# A helical minibinder against a Comamonadaceae tail assembly chaperone

The starting design is a 66-residue minibinder that lays its second and third helices and a short tail against a tail assembly chaperone from Comamonadaceae.

Target sequence: MAKIVLGKRPESFKRKVSFPMLDGTTGVIHCEFFYRTKSEFGQLVDEIAEAAAIPASGSPGTISDILGNAVRKNGDYLLKIVKAWDLEDVEVNAENATRFADEIPGGATAIFDAYREGCVEGKLGN

Starting design: MTPEEIIEFYEKKLRANVPNKRLAQKQIDSVKKIVANLAAQGGEAGTPETIMLAIESTFAPLLPKN

In silico complex, binder last:
Amino acid sequence: MAKIVLGKRPESFKRKVSFPMLDGTTGVIHCEFFYRTKSEFGQLVDEIAEAAAIPASGSPGTISDILGNAVRKNGDYLLKIVKAWDLEDVEVNAENATRFADEIPGGATAIFDAYREGCVEGKLGN
Amino acid sequence: MTPEEIIEFYEKKLRANVPNKRLAQKQIDSVKKIVANLAAQGGEAGTPETIMLAIESTFAPLLPKN
Repeated sequence: MAKIVLGKRPESFKRKVSFPMLDGTTGVIHCEFFYRTKSEFGQLVDEIAEAAAIPASGSPGTISDILGNAVRKNGDYLLKIVKAWDLEDVEVNAENATRFADEIPGGATAIFDAYREGCVEGKLGN
Repeated sequence: MTPEEIIEFYEKKLRANVPNKRLAQKQIDSVKKIVANLAAQGGEAGTPETIMLAIESTFAPLLPKN
């Protein structure tokens, strides 16, 4: 039987992330995520909420401005949660995370959902 | 969906997924700005589909599919 030890935490955990692709196939990414406790996940949510908000004095701009900003920020959020992934010849870095958020419809959302489910509900393997 | 219905839809989702009420309100205020700005532009930008796409993209980590 495994012993539960408070204060001892893994560095990361792994989940398979699946989502529909535009060609009708299922996209699959095996992600290694940074471990966060529930309270740390809550702090991350607060950081993301602050970063995503439009300042009181600001304007969202055109649809092109809004989508471009969203893609860049979603890439930044992916870097906070993804330690590694199995995309061939694609390092986990700012440029590639932004490219992923931009080029793969629904992909970033699927990764965010898998992370939340892992941190809050303890779901592994998907 | 009307602009008001879009705002209400995302207000409910954001309040459910952003526990800090002050921050949730900041997200809701941002949604209202996006709706107003795109609706004012009109054309394709002002369609409900485009407005919802913009909101879903901006707040993706805060808007789980379920």

Binder helix 2 runs from the target's acidic Asp46 and Glu50 along a target loop spanning Ala53 to Thr62. Helix 3 meets a largely nonpolar target surface that includes Ile48, Leu67, Tyr77 and Phe112, and the tail reaches target Asp113 and Arg116. Every structure and outcome here is a computed view of the interface, not a laboratory measurement.

## The target loop and the Phe112 surface

Due to p.Pro19Met + p.Ser30Leu, the predicted interaction is severely undermined, and no reliable complex emerges. Binder Pro19 lies in a loop without steady target contact, whereas Ser30 rests on target Ile54 and hydrogen-bonds to its backbone. A leucine side chain cannot make that bond, although either change could be responsible.

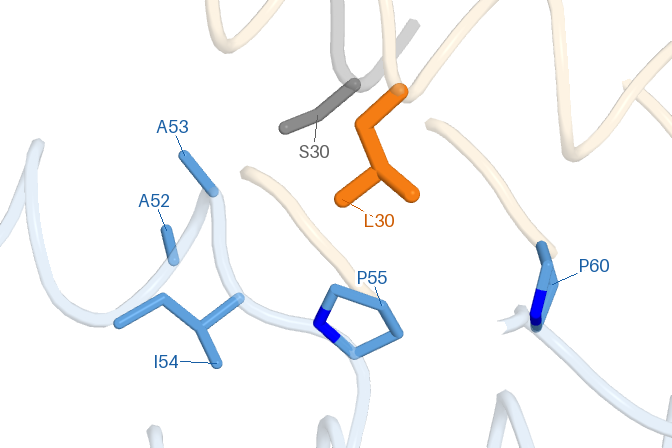
The p.Ser30Leu change near target Ala53, Ile54 and Pro55, with the old side chain gray, the new one orange and target residues blue. Dashes in these pictures mark polar contacts in a single prediction; only those that persist from model to model count as bonds in the text.

Within the binding region, p.Lys33Gln + p.Pro61Gly strongly disfavors predicted binding. Binder Lys33 hydrogen-bonds to the target backbone at Pro55, Ala56 and Gly58, while glutamine keeps only the contact with Ile54. In helix 3, glycine gives up the proline ring's packing against target Ile48, Tyr77 and Phe112. The two losses cannot be weighed separately.

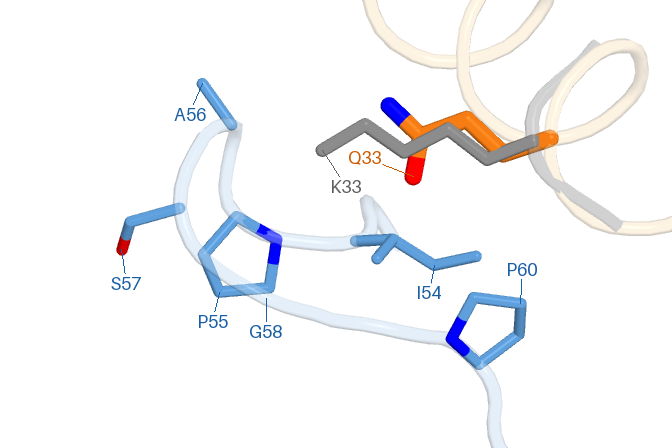
The p.Lys33Gln change beside the target loop from Ile54 to Gly58.

With p.Ser57Asn + p.Pro64Leu, predicted target binding is enhanced, and this variant replaces the starting design as the running best. Binder Asn57 keeps the main-chain hydrogen bond to target Asn74 and adds contact with Leu67. In the tail, proline touches only target Arg116, while leucine also reaches Phe112 and Asp113. Binder Lys65 leaves target Thr109 and shifts its backbone bond from Asp113 to Arg116. Broader packing at either changed site may account for the gain.

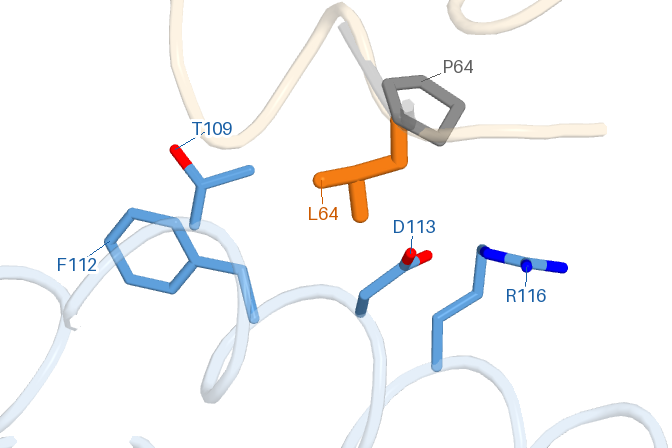
The p.Pro64Leu change beside target Phe112, Asp113 and Arg116.

Following p.Ser30Leu + p.Pro61Met, the binder is expected to bind far less tightly. Binder Leu30 touches target Ala53 instead of bonding to Ile54, and binder Lys33 loses much of its hold on the loop. Methionine reaches target Ala108 and Phe112 but leaves Ile48 and Tyr77, suggesting that a flexible chain substitutes poorly for the compact ring.

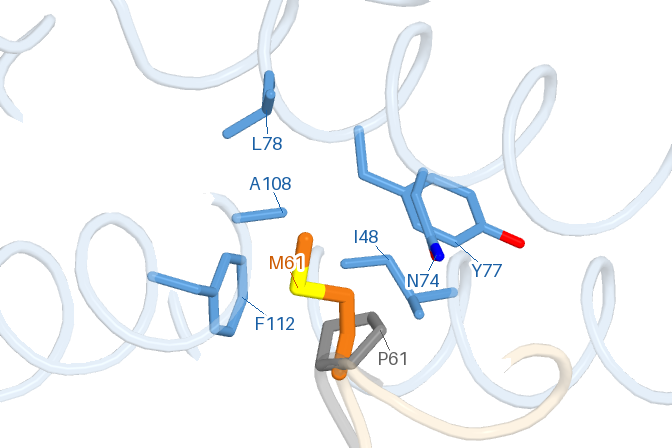
The p.Pro61Met change among target Ile48, Tyr77, Ala108 and Phe112.

## Both helices and the tail

Due to p.Thr58Ile, the modelled interaction is greatly weakened. Threonine, in binder helix 3, only grazes target Ala52, Ile66 and Ala70, while isoleucine packs against Ile66. Nonpolar contact would seem to suit these neighbors, so the result may reflect too much bulk or the loss of the hydroxyl.

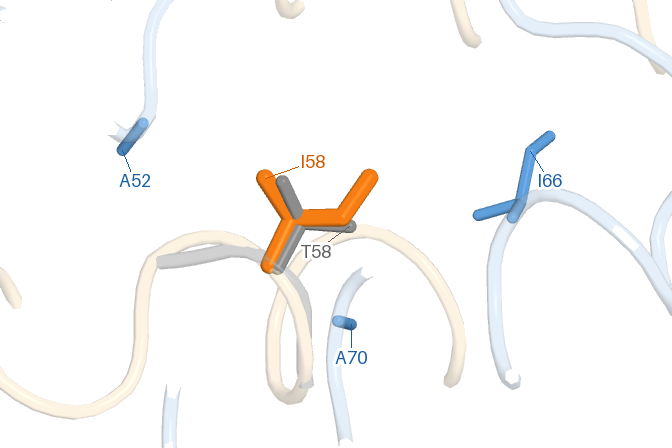
The p.Thr58Ile change facing target Ala52, Ile66 and Ala70.

In helix 2 and the tail, p.Leu23Gln + p.Leu64Val strongly disfavors computed binding. Binder Gln23 trades leucine's packing against target Asp46 for a hydrogen bond to Glu50. The shorter Val64 keeps target Phe112 and Asp113 but no longer reaches Arg116. New polar contacts, including a restored bond from the binder's Lys65 backbone to target Asp113, apparently do not repay the lost packing.

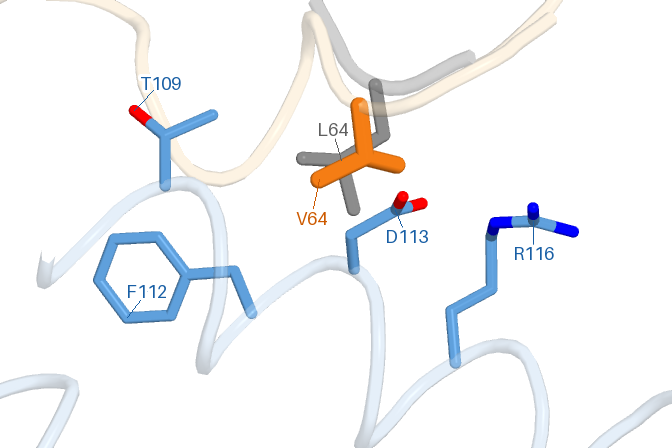
The p.Leu64Val change beside target Phe112, Asp113 and Arg116.

With p.Lys21Glu + p.Thr58Ser, predicted binding is enhanced, and both changes join the running best. Binder position 21 has no steady target contact in either form. Serine grazes the same target residues as threonine, and binder Leu53 loses its contact with target Leu67. The contacts do not explain the improvement.

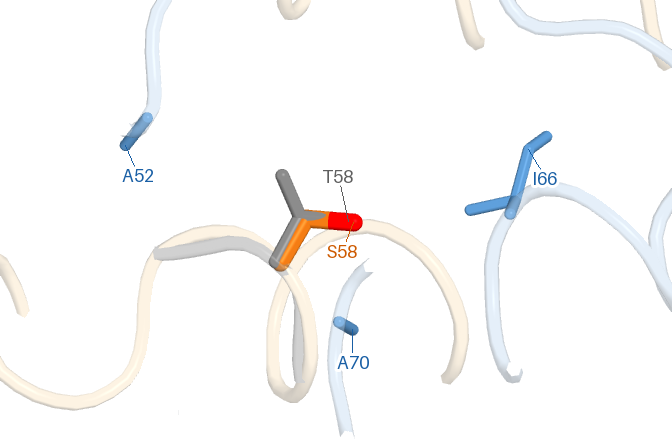
The p.Thr58Ser change facing target Ala52, Ile66 and Ala70.

Following p.Leu23Asn + p.Lys33Val, the binder is predicted to bind less tightly. Binder Asn23 hydrogen-bonds to target Asp46 but packs only against Ala49. Valine offers nonpolar contact to target Ile54 and Pro60, yet lacks the amino group with which lysine bonds to the loop backbone, a plausible part of the cost.

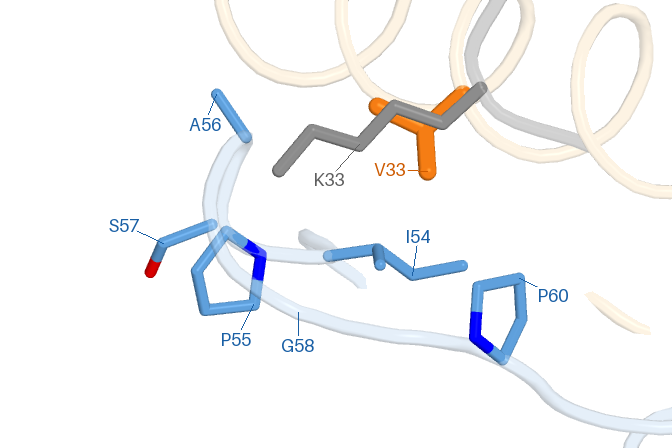
The p.Lys33Val change beside target Ile54, Pro55, Ala56 and Pro60.

## Around target Ala49 and Ile54, and out to the tail

Due to p.Leu62Ile, the predicted interaction is severely undermined, leaving no dependable bound arrangement. Binder Leu62 sits against target Ile48 and Ala49. Isoleucine is the same size but branches closer to the backbone, so shape appears to matter here beyond hydrophobicity.

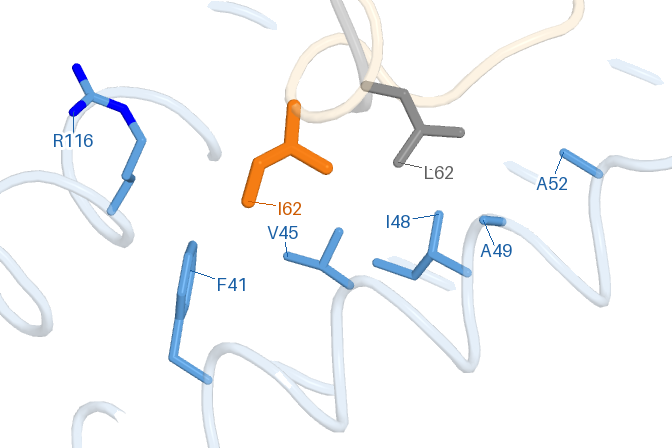
The p.Leu62Ile change near target Val45, Ile48 and Ala49.

Within the binding region, p.Ser30Ile strongly disfavors predicted binding, and the binder cannot be placed with confidence. Isoleucine removes the hydroxyl that bonds to the backbone of target Ile54 and adds bulk beside the loop. This isolated change supports the inference that the site needs a small polar residue.

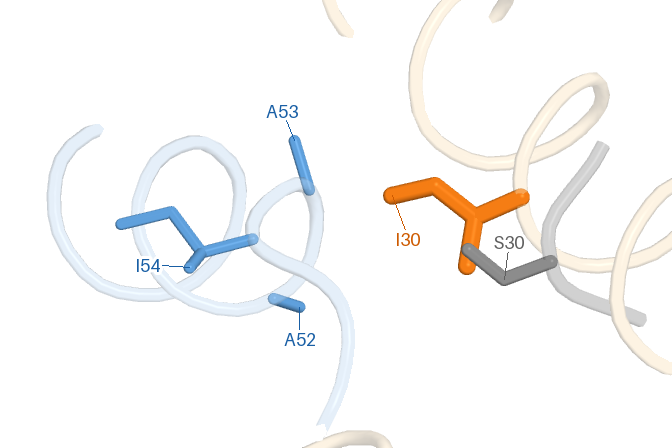
The p.Ser30Ile change beside target Ala52, Ala53 and Ile54.

With p.Lys65Asn, modelled binding is roughly preserved, and the change is not carried forward. In the running best, binder Lys65 only brushes target Asp113, while Asn65 bonds to target Arg116 through its main chain. Neither side chain seems to contribute much.

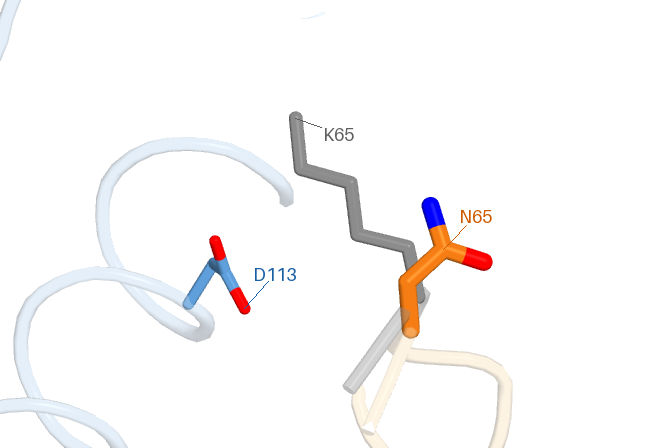
The p.Lys65Asn change near target Asp113.

Following p.Leu23Tyr, the binder is expected to bind less tightly. Tyrosine lies against target Asp46, Ala49 and Glu50 just as leucine does. The unchanged partners leave the decline unexplained, though a broad, rigid ring may fit less well.

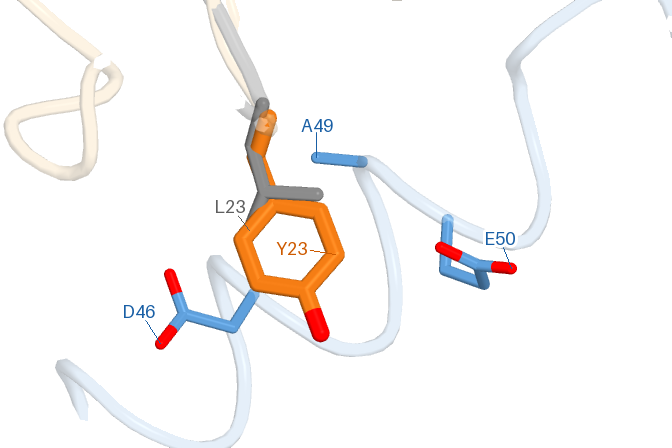
The p.Leu23Tyr change against target Asp46, Ala49 and Glu50.

Due to p.Leu62Thr, the computed interaction is greatly undermined. The shorter, more polar threonine loses target Ile48 and scarcely reaches Ala49. Like isoleucine, it branches next to the backbone, which again suggests that leucine's reach and shape suit this nonpolar patch.

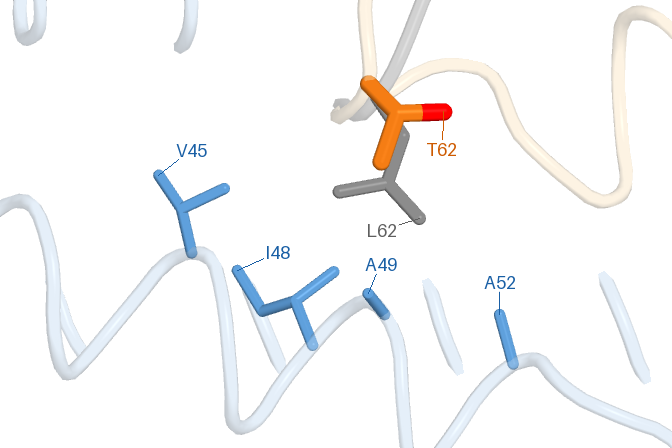
The p.Leu62Thr change near target Ile48, Ala49 and Ala52.

## The target stretch from Asp46 to Ile54

Across the two binding helices, p.Gln27Leu + p.Ser58Lys strongly disfavors predicted binding. Binder Leu27 gains contact with target Ala52 but forfeits glutamine's hydrogen bond to the Ala49 backbone. Binder Lys58 brings a long, charged chain near target Ala52, Ala70 and Tyr77, with little contact. The disturbance spreads: binder Lys26 loses its salt bridge to target Glu50, and binder Ser30 its bond to target Ile54.

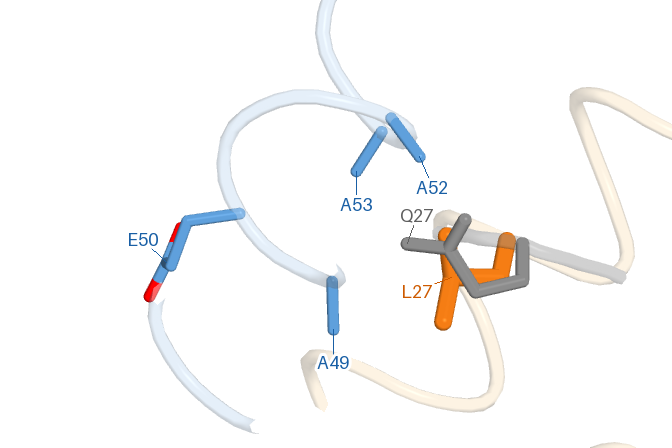
The p.Gln27Leu change beside target Ala49, Ala52 and Ala53.

With p.Lys26Arg + p.Phe59Trp, modelled binding is sharply diminished. Arginine keeps the salt bridge to target Glu50 and adds contact with Ala53. Tryptophan loses phenylalanine's seat on target Ala52, while binder Ala60 parts from target Phe112, and binder Pro61 from target Ile48 and Tyr77. The larger ring may displace the end of helix 3, but no variant isolates it.

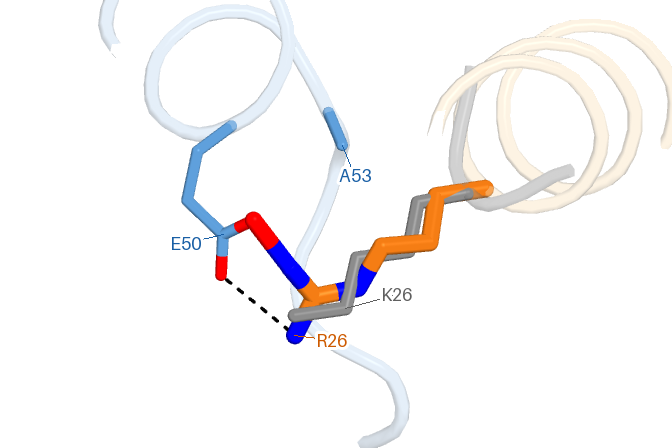
The p.Lys26Arg change beside target Glu50 and Ala53.

Following p.Ser30Ile + p.Leu62Tyr, the binder is predicted to bind far less tightly, with no trustworthy placement on the target. Isoleucine at binder position 30 does this alone, so little can be learned about setting tyrosine against target Ile48 and Ala49.

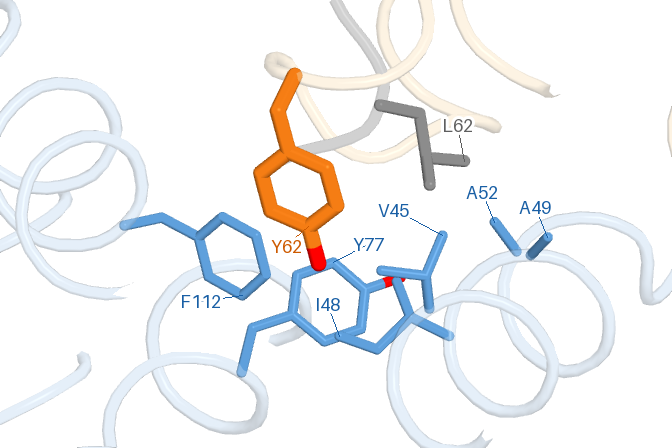
The p.Leu62Tyr change near target Ile48, Ala49, Tyr77 and Phe112.

Due to p.Arg22Lys + p.Leu23Asp, the predicted interaction is heavily undermined. Binder Arg22 forms a salt bridge with target Glu50 that the shorter lysine does not sustain. Aspartate replaces leucine's packing with a negative charge close to target Asp46. Lost attraction and added repulsion probably both count at this acidic patch.

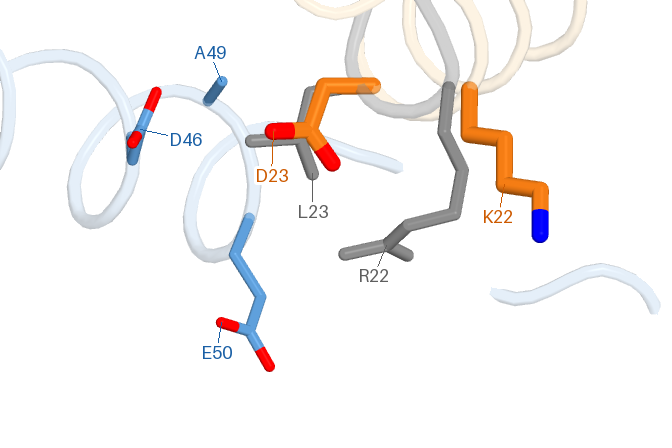
The changes p.Arg22Lys + p.Leu23Asp facing target Asp46, Ala49 and Glu50.

Within helix 2, p.Gln27Asn favors predicted binding and joins the running best. Asparagine, one methylene shorter, keeps the hydrogen bond to the backbone of target Ala49 and the packing against Ala49 and Ala53. Binder Ile34 gains contact with target Ile66, suggesting that the shorter amide lets the helix settle closer.

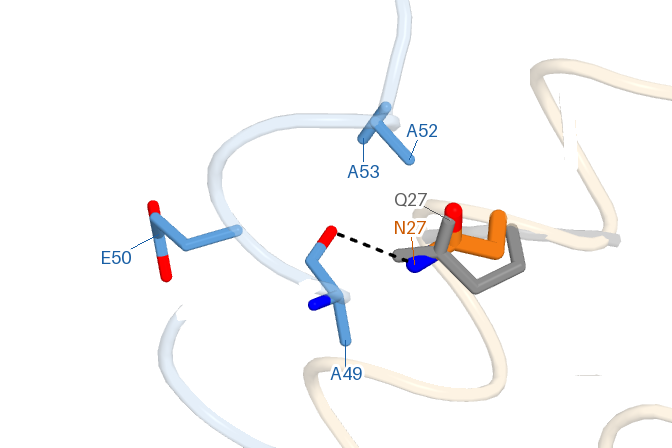
The p.Gln27Asn change beside target Ala49 and Ala53.

## The whole interface

The best design carries p.Lys21Glu + p.Gln27Asn + p.Ser57Asn + p.Thr58Ser + p.Pro64Leu. It is predicted to bind far better than the starting design, and its interface is modelled with confidence.

Final design: MTPEEIIEFYEKKLRANVPNERLAQKNIDSVKKIVANLAAQGGEAGTPETIMLAIENSFAPLLLKN

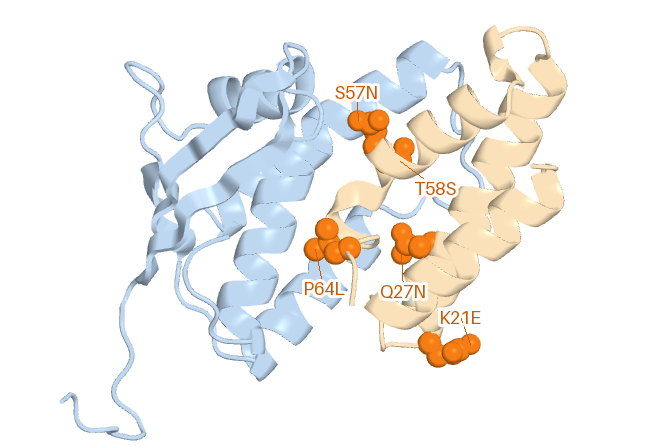
The final complex, with the target pale blue, the binder pale orange and side chains that differ from the start as orange spheres.

Along binder helix 2, the predictions favor positive Arg22 and Lys26 facing target Glu50, with Leu23 packed alongside. They also favor side chains that hydrogen-bond to the target backbone: a short amide at 27, a small hydroxyl at 30 and a long lysine at 33. In helix 3 and the tail, the preference is for closely fitted nonpolar shapes, with Phe59, Pro61, Leu62 and Leu64 covering target Ile48, Ala52, Tyr77 and Phe112, accompanied by Asn57 and a small serine at 58. Only binder positions 23, 27, 30, 58, 62 and 65 are changed singly, so the other preferences are less certain.

Binder position 65 tolerates asparagine, but the predictions disfavor bulk at 30 or 58, branching next to the backbone at 62, an aromatic ring or negative charge at 23, and nonpolar replacements for the side chains that bond to the target backbone.